# Side-chain replacements in a minibinder against toxin HigB-2

The target was the bacterial toxin HigB-2.

Target sequence: MVIVETSVFTRLVCQLMEDEQYRKLQLVLIDNPKAGAVIPGSGGLRKVRWNLAGQGKRGGLRVIYYWTGALNEIYMLYVYSKNVRSDLSREQLRQLKQVVMKWEQ

Starting binder: MIITIRLPELKNPKHNEEFKEFRKDFVERLEPYKKELKEKEVTIILSAKEPNGKLFFIVKISRKDKGIELEFVISSPEYEEVFEEVIKIIKEKQ

The two are predicted to dock like this:
């Protein structure tokens, strides 16, 4: 299983968590790529809730990703704090799916 | 053990296809070493850049237990020497 990061995800994850915390997220998704629910109408994008250890409700993050299935790749597309926003718009989700379609295969 | 691809923002569409081929080949060649990568907690990051329109592949390898953090820059289709150095780092004992 390989992790594939968009450039925006790389920037955001570096701002929101330390490398060790991100590694734990990666290992959880590698072990269970279906952990996040499919976002209806997104073309298969998934959202998972992720809480940073020791930060309580302030550590609540949401990770938007796509699992390729047969190719065993996980596209890490976007990450945000629930304290800053509620959900991505349909247009934002469409833009993230276009990145997957560009690089998938 | 975590192999990560950092998707580049490349202007030349042919360079995107070259990177796709590079990352696929590099990851496949690492498959025989996946157990050792996991046991030694090796992290490998593949990316690319195109300064002044020229394509470069980047391989970053980290072994925390040895304090190793190295970056290899590949400017030609011949990356066999870099791959051999990566394997040496994966197999290093102490």
């Amino acid at each position: 299983m390989v992790i594939v990061e968009t450039s925006v995800f790389t920037r955001l994850v570096c701002q929101l968590m330390e490398d060790e915390q991100y590694r734990k997220l990666q290992l959880v998704l590698i072990d269970n790529p279906k952990a996040g629910a499919v976002i209806p109408g997104s073309g298969g994008l998934r959202k998972v809730r992720w809480n940073l250890a020791g930060q309580g409700k302030r550590g609540g993050l949401r990770v938007i990703y796509y699992w390729t299935g047969a190719l065993n790749e996980i596209y890490m597309l976007y990450v945000y704090s629930k304290n800053v926003r509620s959900d991505l718009s349909r247009e934002q989700l469409r833009q993230l799916k276009q990145v997957v379609m560009k690089w998938e295969q | 053990m975590i192999i990560t691809i950092r998707l580049p923002e490349l202007k030349n569409p042919k360079h995107n296809e070259e990177f796709k081929e590079f990352r696929k080949d590099f990851v496949e060649r690492l498959e025989p070493y996946k157990k050792e990568l996991k046991e030694k907690e090796v992290t490998i990051i593949l990316s690319a850049k195109e300064p002044n329109g020229k394509l470069f592949f980047i391989v970053k390898i980290s072994r925390k237990d040895k304090g190793i953090e190295l970056e290899f820059v590949i400017s030609s289709p011949e990356y066999e020497e870099v791959f051999e150095e990566v394997i040496k780092i994966i197999k290093e004992k102490q």

All structures and binding effects described here were computed, and none was measured.

## Trial 1: L7V + N16Q

Binder L7, in the loop after the first strand, touched target V4, E5, Y75 and W103 and shared a backbone hydrogen bond with E5. Binder N16, in the first helix, rested against target W103.

The pair underperformed in silico, so the starting design remained the parent. V7 kept only the backbone bond and the W103 contact, while Q16 had no lasting contact. Binder P8, K20 and R23 also lost their contacts with that tryptophan, although a few polar links formed elsewhere. Valine may have been too short to fill the leucine's place, but neither replacement was tested alone.

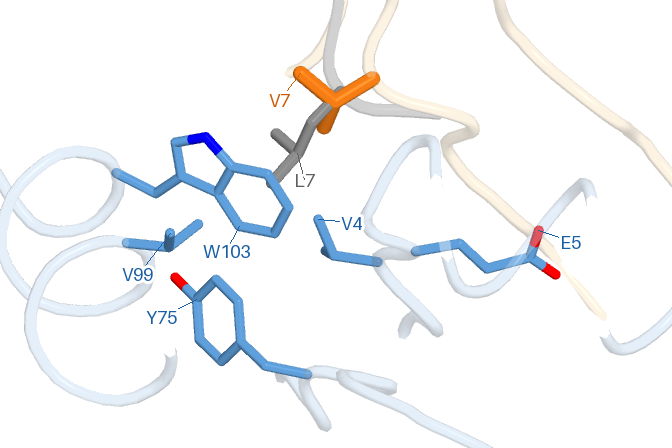
L7V is shown with the old side chain in gray, the new one in orange, and target V4, E5, Y75, V99 and W103 in blue. These views use one predicted model apiece and draw its polar contacts as dashes; the description keeps to bonds found in a majority of the models.

## Trial 2: F19L

Binder F19, in the first helix, lay against target W103.

Leucine here was predicted to be deleterious. It still reached W103, but binder P8 no longer did, and binder L7 lost target Y75. The larger, flat phenyl ring probably supported the hydrophobic cluster around the tryptophan better.

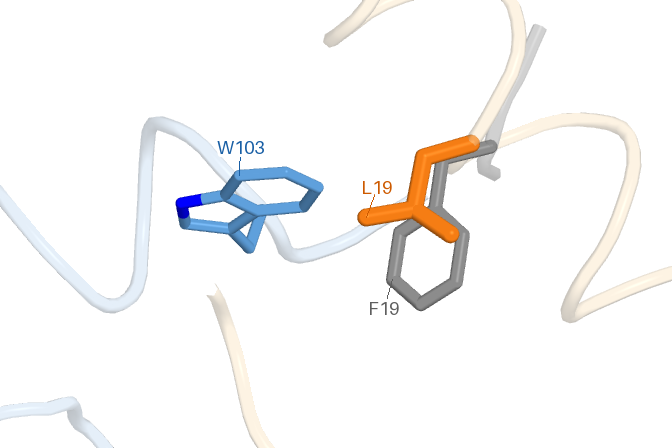
F19L is shown beside target W103.

## Trial 3: I5K + F19M

Binder I5, in the first strand, touched target V2 and V4 and made backbone hydrogen bonds with target I3 and E5, pairing the two proteins' strands. Binder F19 contacted target W103.

This variant was far inferior by the score. K5 kept the isoleucine's contacts and added a salt bridge to target E73, but M19 lost hold of W103, as did binder P8 and N16. A charge beside two valines and the removal of the aromatic ring could each have been costly.

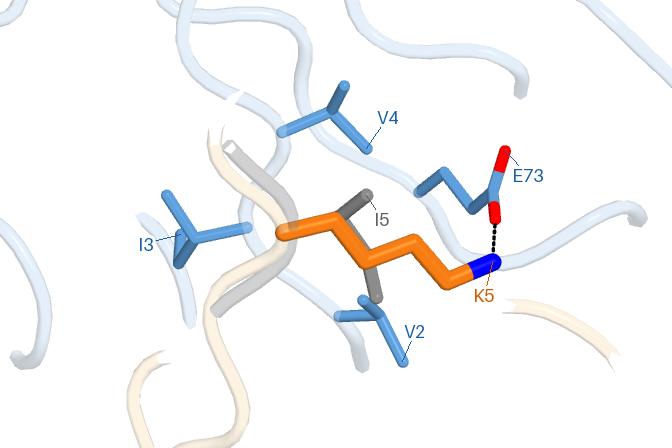
I5K is shown with target V2, I3, V4 and E73.

## Trial 4: T4I + E9H

Binder T4, in the first strand, lay against target I3 and E5. Binder E9, in the following loop, touched target S7 and hydrogen-bonded to it.

The combination was predicted to be neutral and was not kept. I4 retained only the E5 contact, while H9 reproduced both interactions with S7. Histidine can donate or accept hydrogen bonds, which likely let it stand in for glutamate.

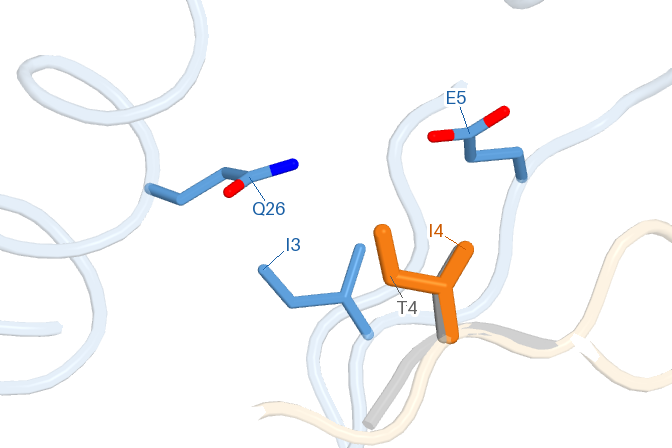
T4I is shown with target I3, E5 and Q26.

## Trial 5: E9N

This replacement changed only binder E9, the hydrogen-bond partner of target S7.

The variant performed on a par with the parent in silico and was set aside. The shorter asparagine kept the hydrogen bond, though not the close packing against the serine. Together with the histidine result, this suggested that position 9 did not need a negative charge.

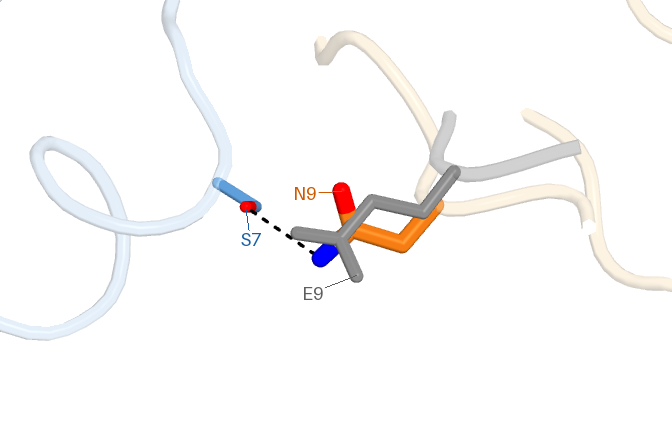
E9N is shown next to target S7.

## Trial 6: I5L

Binder I5 sat against target V2 and V4, within the paired strands. Leucine offered the same atoms with the branch one carbon farther out.

The replacement was predicted to be strongly deleterious. L5 had the same neighbors and backbone bonds, so the contacts did not explain the drop. Isoleucine's β-branched shape favors strands and may have fitted the valines more closely. Lysine, also part of a poor variant, lacks that branch too.

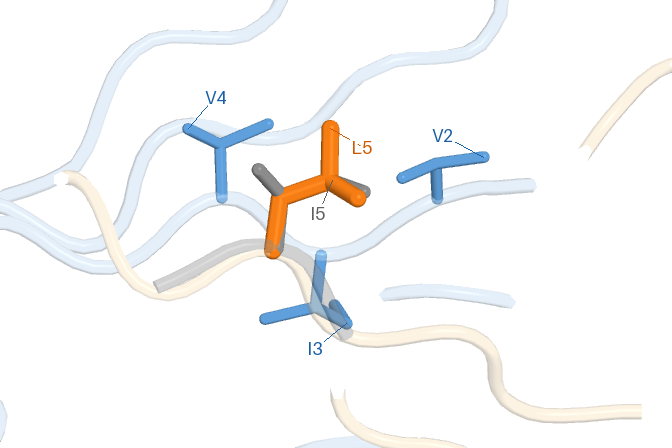
I5L is shown with target V2, I3 and V4.

## Trial 7: L7R

Binder L7 nestled among target V4, E5, Y75 and W103.

With arginine there, the design underperformed badly in silico. No reliable bound arrangement emerged, so new contacts could not be assigned. A long, charged side chain was probably a poor match for this largely hydrophobic spot.

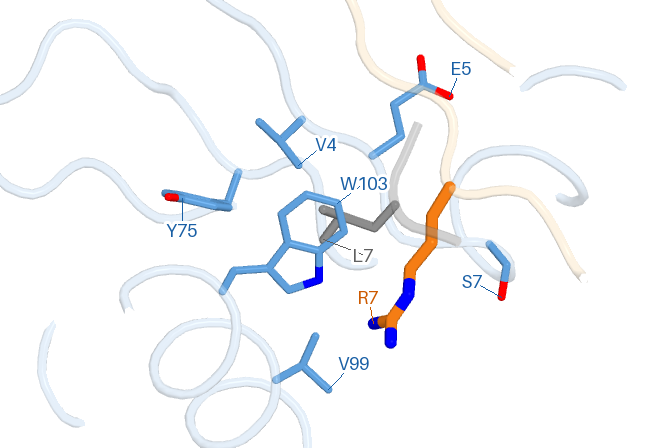
L7R is shown with target V4, E5, S7, Y75, V99 and W103.

## Trial 8: E41D

Binder E41 sat in a loop and made no persistent contact with the target.

Aspartate proved superior by the score, and this design became the parent. D41 formed a salt bridge with target R23, a helix residue. The shorter side chain may have held its carboxylate in a better position with less flexibility. Binder L7 lost its contact with target Y75, so that contact was apparently dispensable.

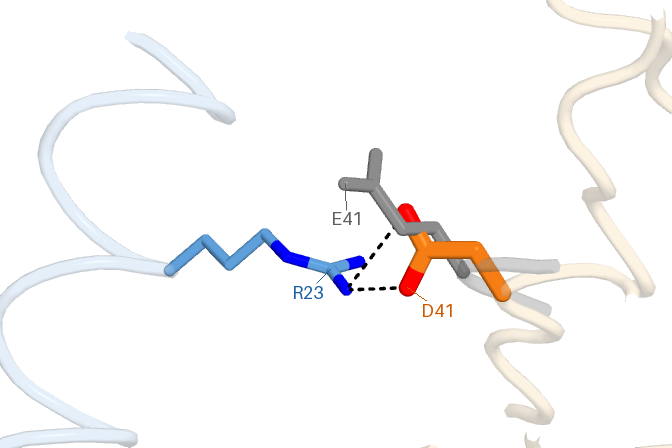
E41D is shown with target R23.

## Trial 9: I3L

Binder I3, in the first strand, touched target V2 and shared a backbone hydrogen bond with target I3.

The score was essentially unchanged, and the parent stayed. L3 preserved both interactions. The same swap had been costly at position 5, so position 3 seemed less particular about side-chain shape.

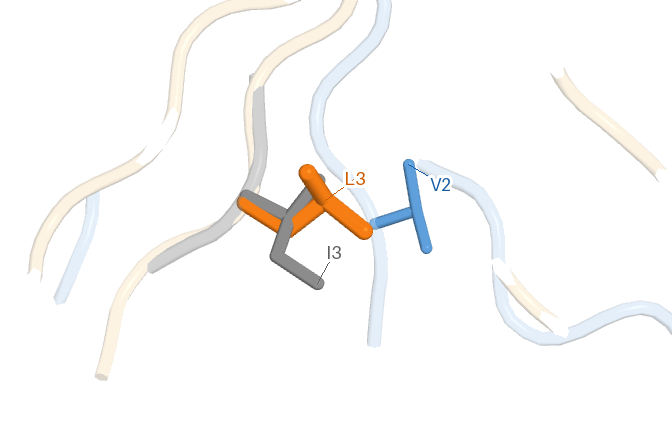
I3L is shown against target V2.

## Trial 10: N16V + E69K

Binder N16 touched target W103. Binder E69, in the fourth strand, had no stable partner on the target.

Together these replacements outperformed the parent in silico, and both were carried forward alongside E41D. V16 contacted target K102 as well as W103, and binder L7 regained target Y75 and added T6. K69 stayed clear of the target. A compact hydrophobic group plausibly suited the tryptophan ring and the lysine's hydrocarbon stem, but a contribution from E69K could not be excluded.

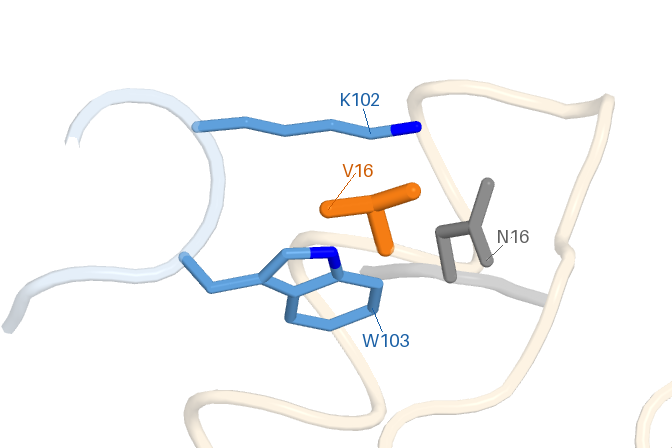
N16V is shown with target K102 and W103.

## Trial 11: T4V + V42A

Binder T4 contacted target I3 and E5. Binder V42, in the loop next to D41, did not engage the target.

The pair was predicted to be highly deleterious and was discarded. The complex could not be modelled with confidence, leaving no new contacts to interpret. This trial alone could not distinguish the loss of threonine's hydroxyl from the trimming of the loop valine.

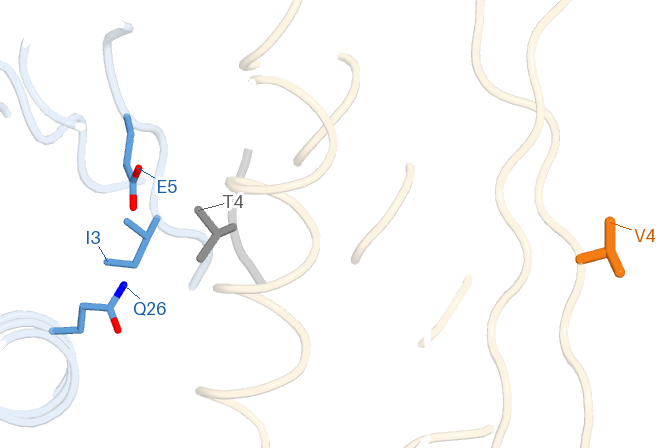
T4V is shown laid onto the parent's pose, with target I3, E5 and Q26.

## Trial 12: T4V

Here binder T4, the neighbor of target I3 and E5, was replaced with V42 left intact.

On its own the replacement was neutral in silico and was not adopted. Valine, nearly the same shape as threonine, kept both contacts. The previous drop therefore pointed to V42A, alone or in combination. V42 may have supported the binder's fold or helped position D41.

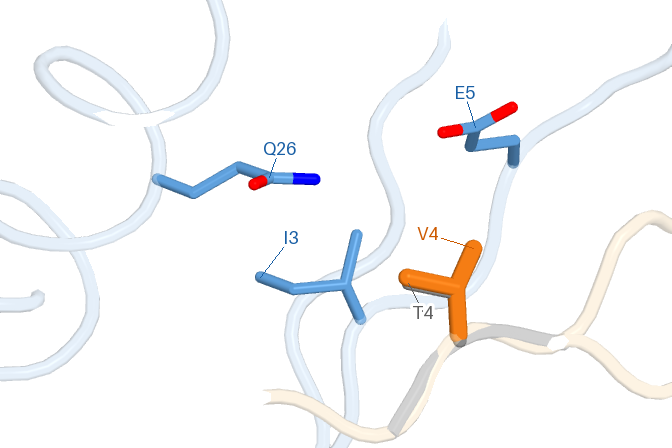
T4V is shown with target I3, E5 and Q26.

## Trial 13: V16Y + K24D

Binder V16 rested on target K102 and W103. Binder K24, farther along the first helix, only grazed target Q105.

The result was markedly inferior by the score, leaving the parent in place. Y16 kept W103 but lost K102, and D24 had no lasting contact. Binder K20 traded its hydrogen bond to the target K102 backbone for one to Q105, and binder L7 lost target T6 and Y75. Tyrosine's bulk may have shifted the helix, or aspartate may have been unwelcome near the target's acidic C-terminal end.

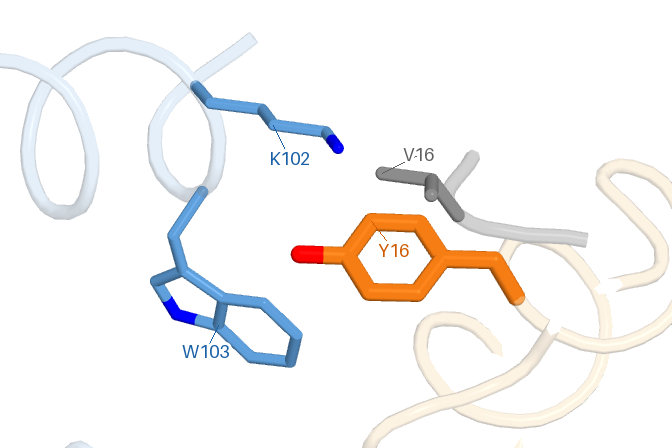
V16Y is shown with target K102 and W103.

## Trial 14: R23I + K34R

Binder R23, in the first helix, made a salt bridge with target E73, hydrogen-bonded to target Y75 and the W103 backbone, and touched target Q105. Binder K34, in the second helix, had no target partner.

This pair greatly underperformed in silico and was dropped. Neither new residue engaged the target, and binder V16 lost target K102. Isoleucine has neither arginine's reach nor its charge and side-chain hydrogen-bond donors. R23I was thus the likelier cause, although it was not tested separately.

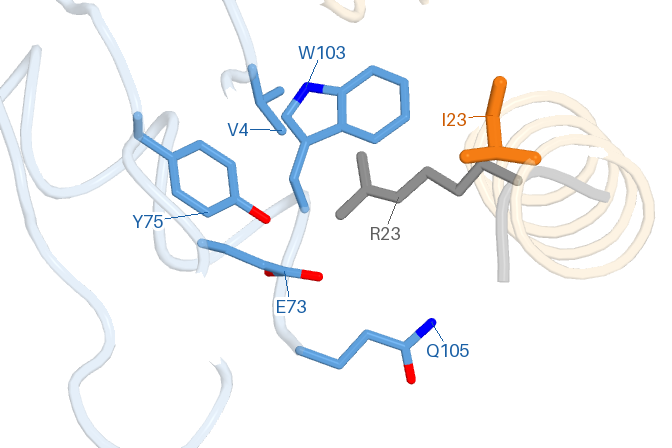
R23I is shown with target V4, E73, Y75, W103 and Q105.

## Trial 15: I3L + K91L

Binder I3 lay against target V2 and paired with the target I3 backbone. Binder K91, in the third helix, made no regular contact with the target.

The prediction was neutral, so the parent was retained. L3 again preserved the strand interactions, and L91 did not engage the target. Neither position appeared sensitive to these changes.

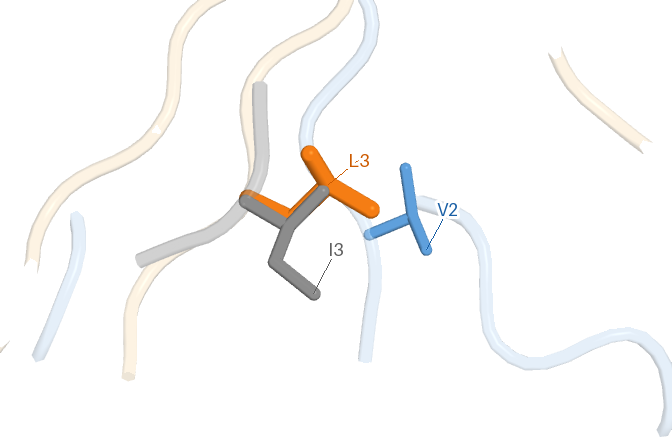
I3L is shown beside target V2.

## Trial 16: I3L + Y79E

The replacement of binder I3, next to target V2, was combined with one at binder Y79, a loop residue with no consistent target contact.

The variant was much inferior by the score and was not kept. L3 held its usual contacts, E79 made none, and the small shifts elsewhere offered no clear explanation. Since I3L had been neutral twice, Y79E was the likely cause, perhaps because the tyrosine ring helped stabilize the binder itself.

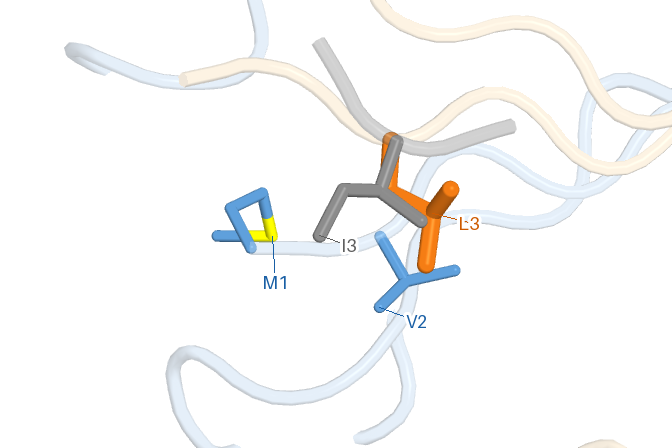
I3L is shown with target M1 and V2.

## The final design

The best design was the one from trial 10, carrying N16V + E41D + E69K. It outperformed the starting design in silico, and its interface was predicted with confidence.

Final binder: MIITIRLPELKNPKHVEEFKEFRKDFVERLEPYKKELKEKDVTIILSAKEPNGKLFFIVKISRKDKGIKLEFVISSPEYEEVFEEVIKIIKEKQ

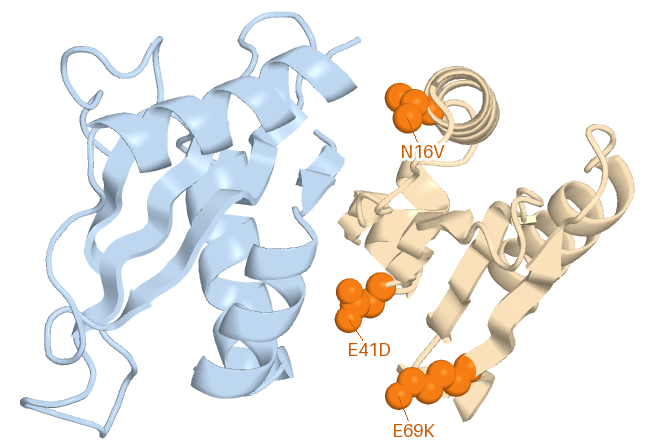
The final complex is shown with the target in pale blue, the binder in pale orange, and the side chains that differ from the start as orange spheres.

## What HigB-2 wants from a binder

The predictions favored a binder strand paired with the target's V2 to E5 segment through backbone bonds from binder positions 3, 5 and 7. Position 5 did best with isoleucine, and even leucine was costly. Position 3 accepted either, and position 4 accepted threonine or valine. Binder I2 against target Q26 and L27, and the salt bridge from binder R6 to target E5, were present but never varied.

Around target W103, the models favored a hydrophobic cluster of binder L7, P8, V16 and F19. Leucine at 7 and the aromatic ring at 19 looked worth keeping. A compact valine at 16 was preferred, although that evidence came only from paired replacements.

The favored polar contacts were binder R23 reaching target E73, Y75 and the W103 backbone, and binder D41 pairing with target R23. Binder position 9 tolerated glutamate, histidine or asparagine, each hydrogen-bonding to target S7.

The predictions argued against arginine at binder position 7 and, less directly, against charge at 5, a bulky ring at 16 and loss of the arginine at 23. They also cautioned against V42A and Y79E, both found in poor variants even though neither original residue steadily touched the target.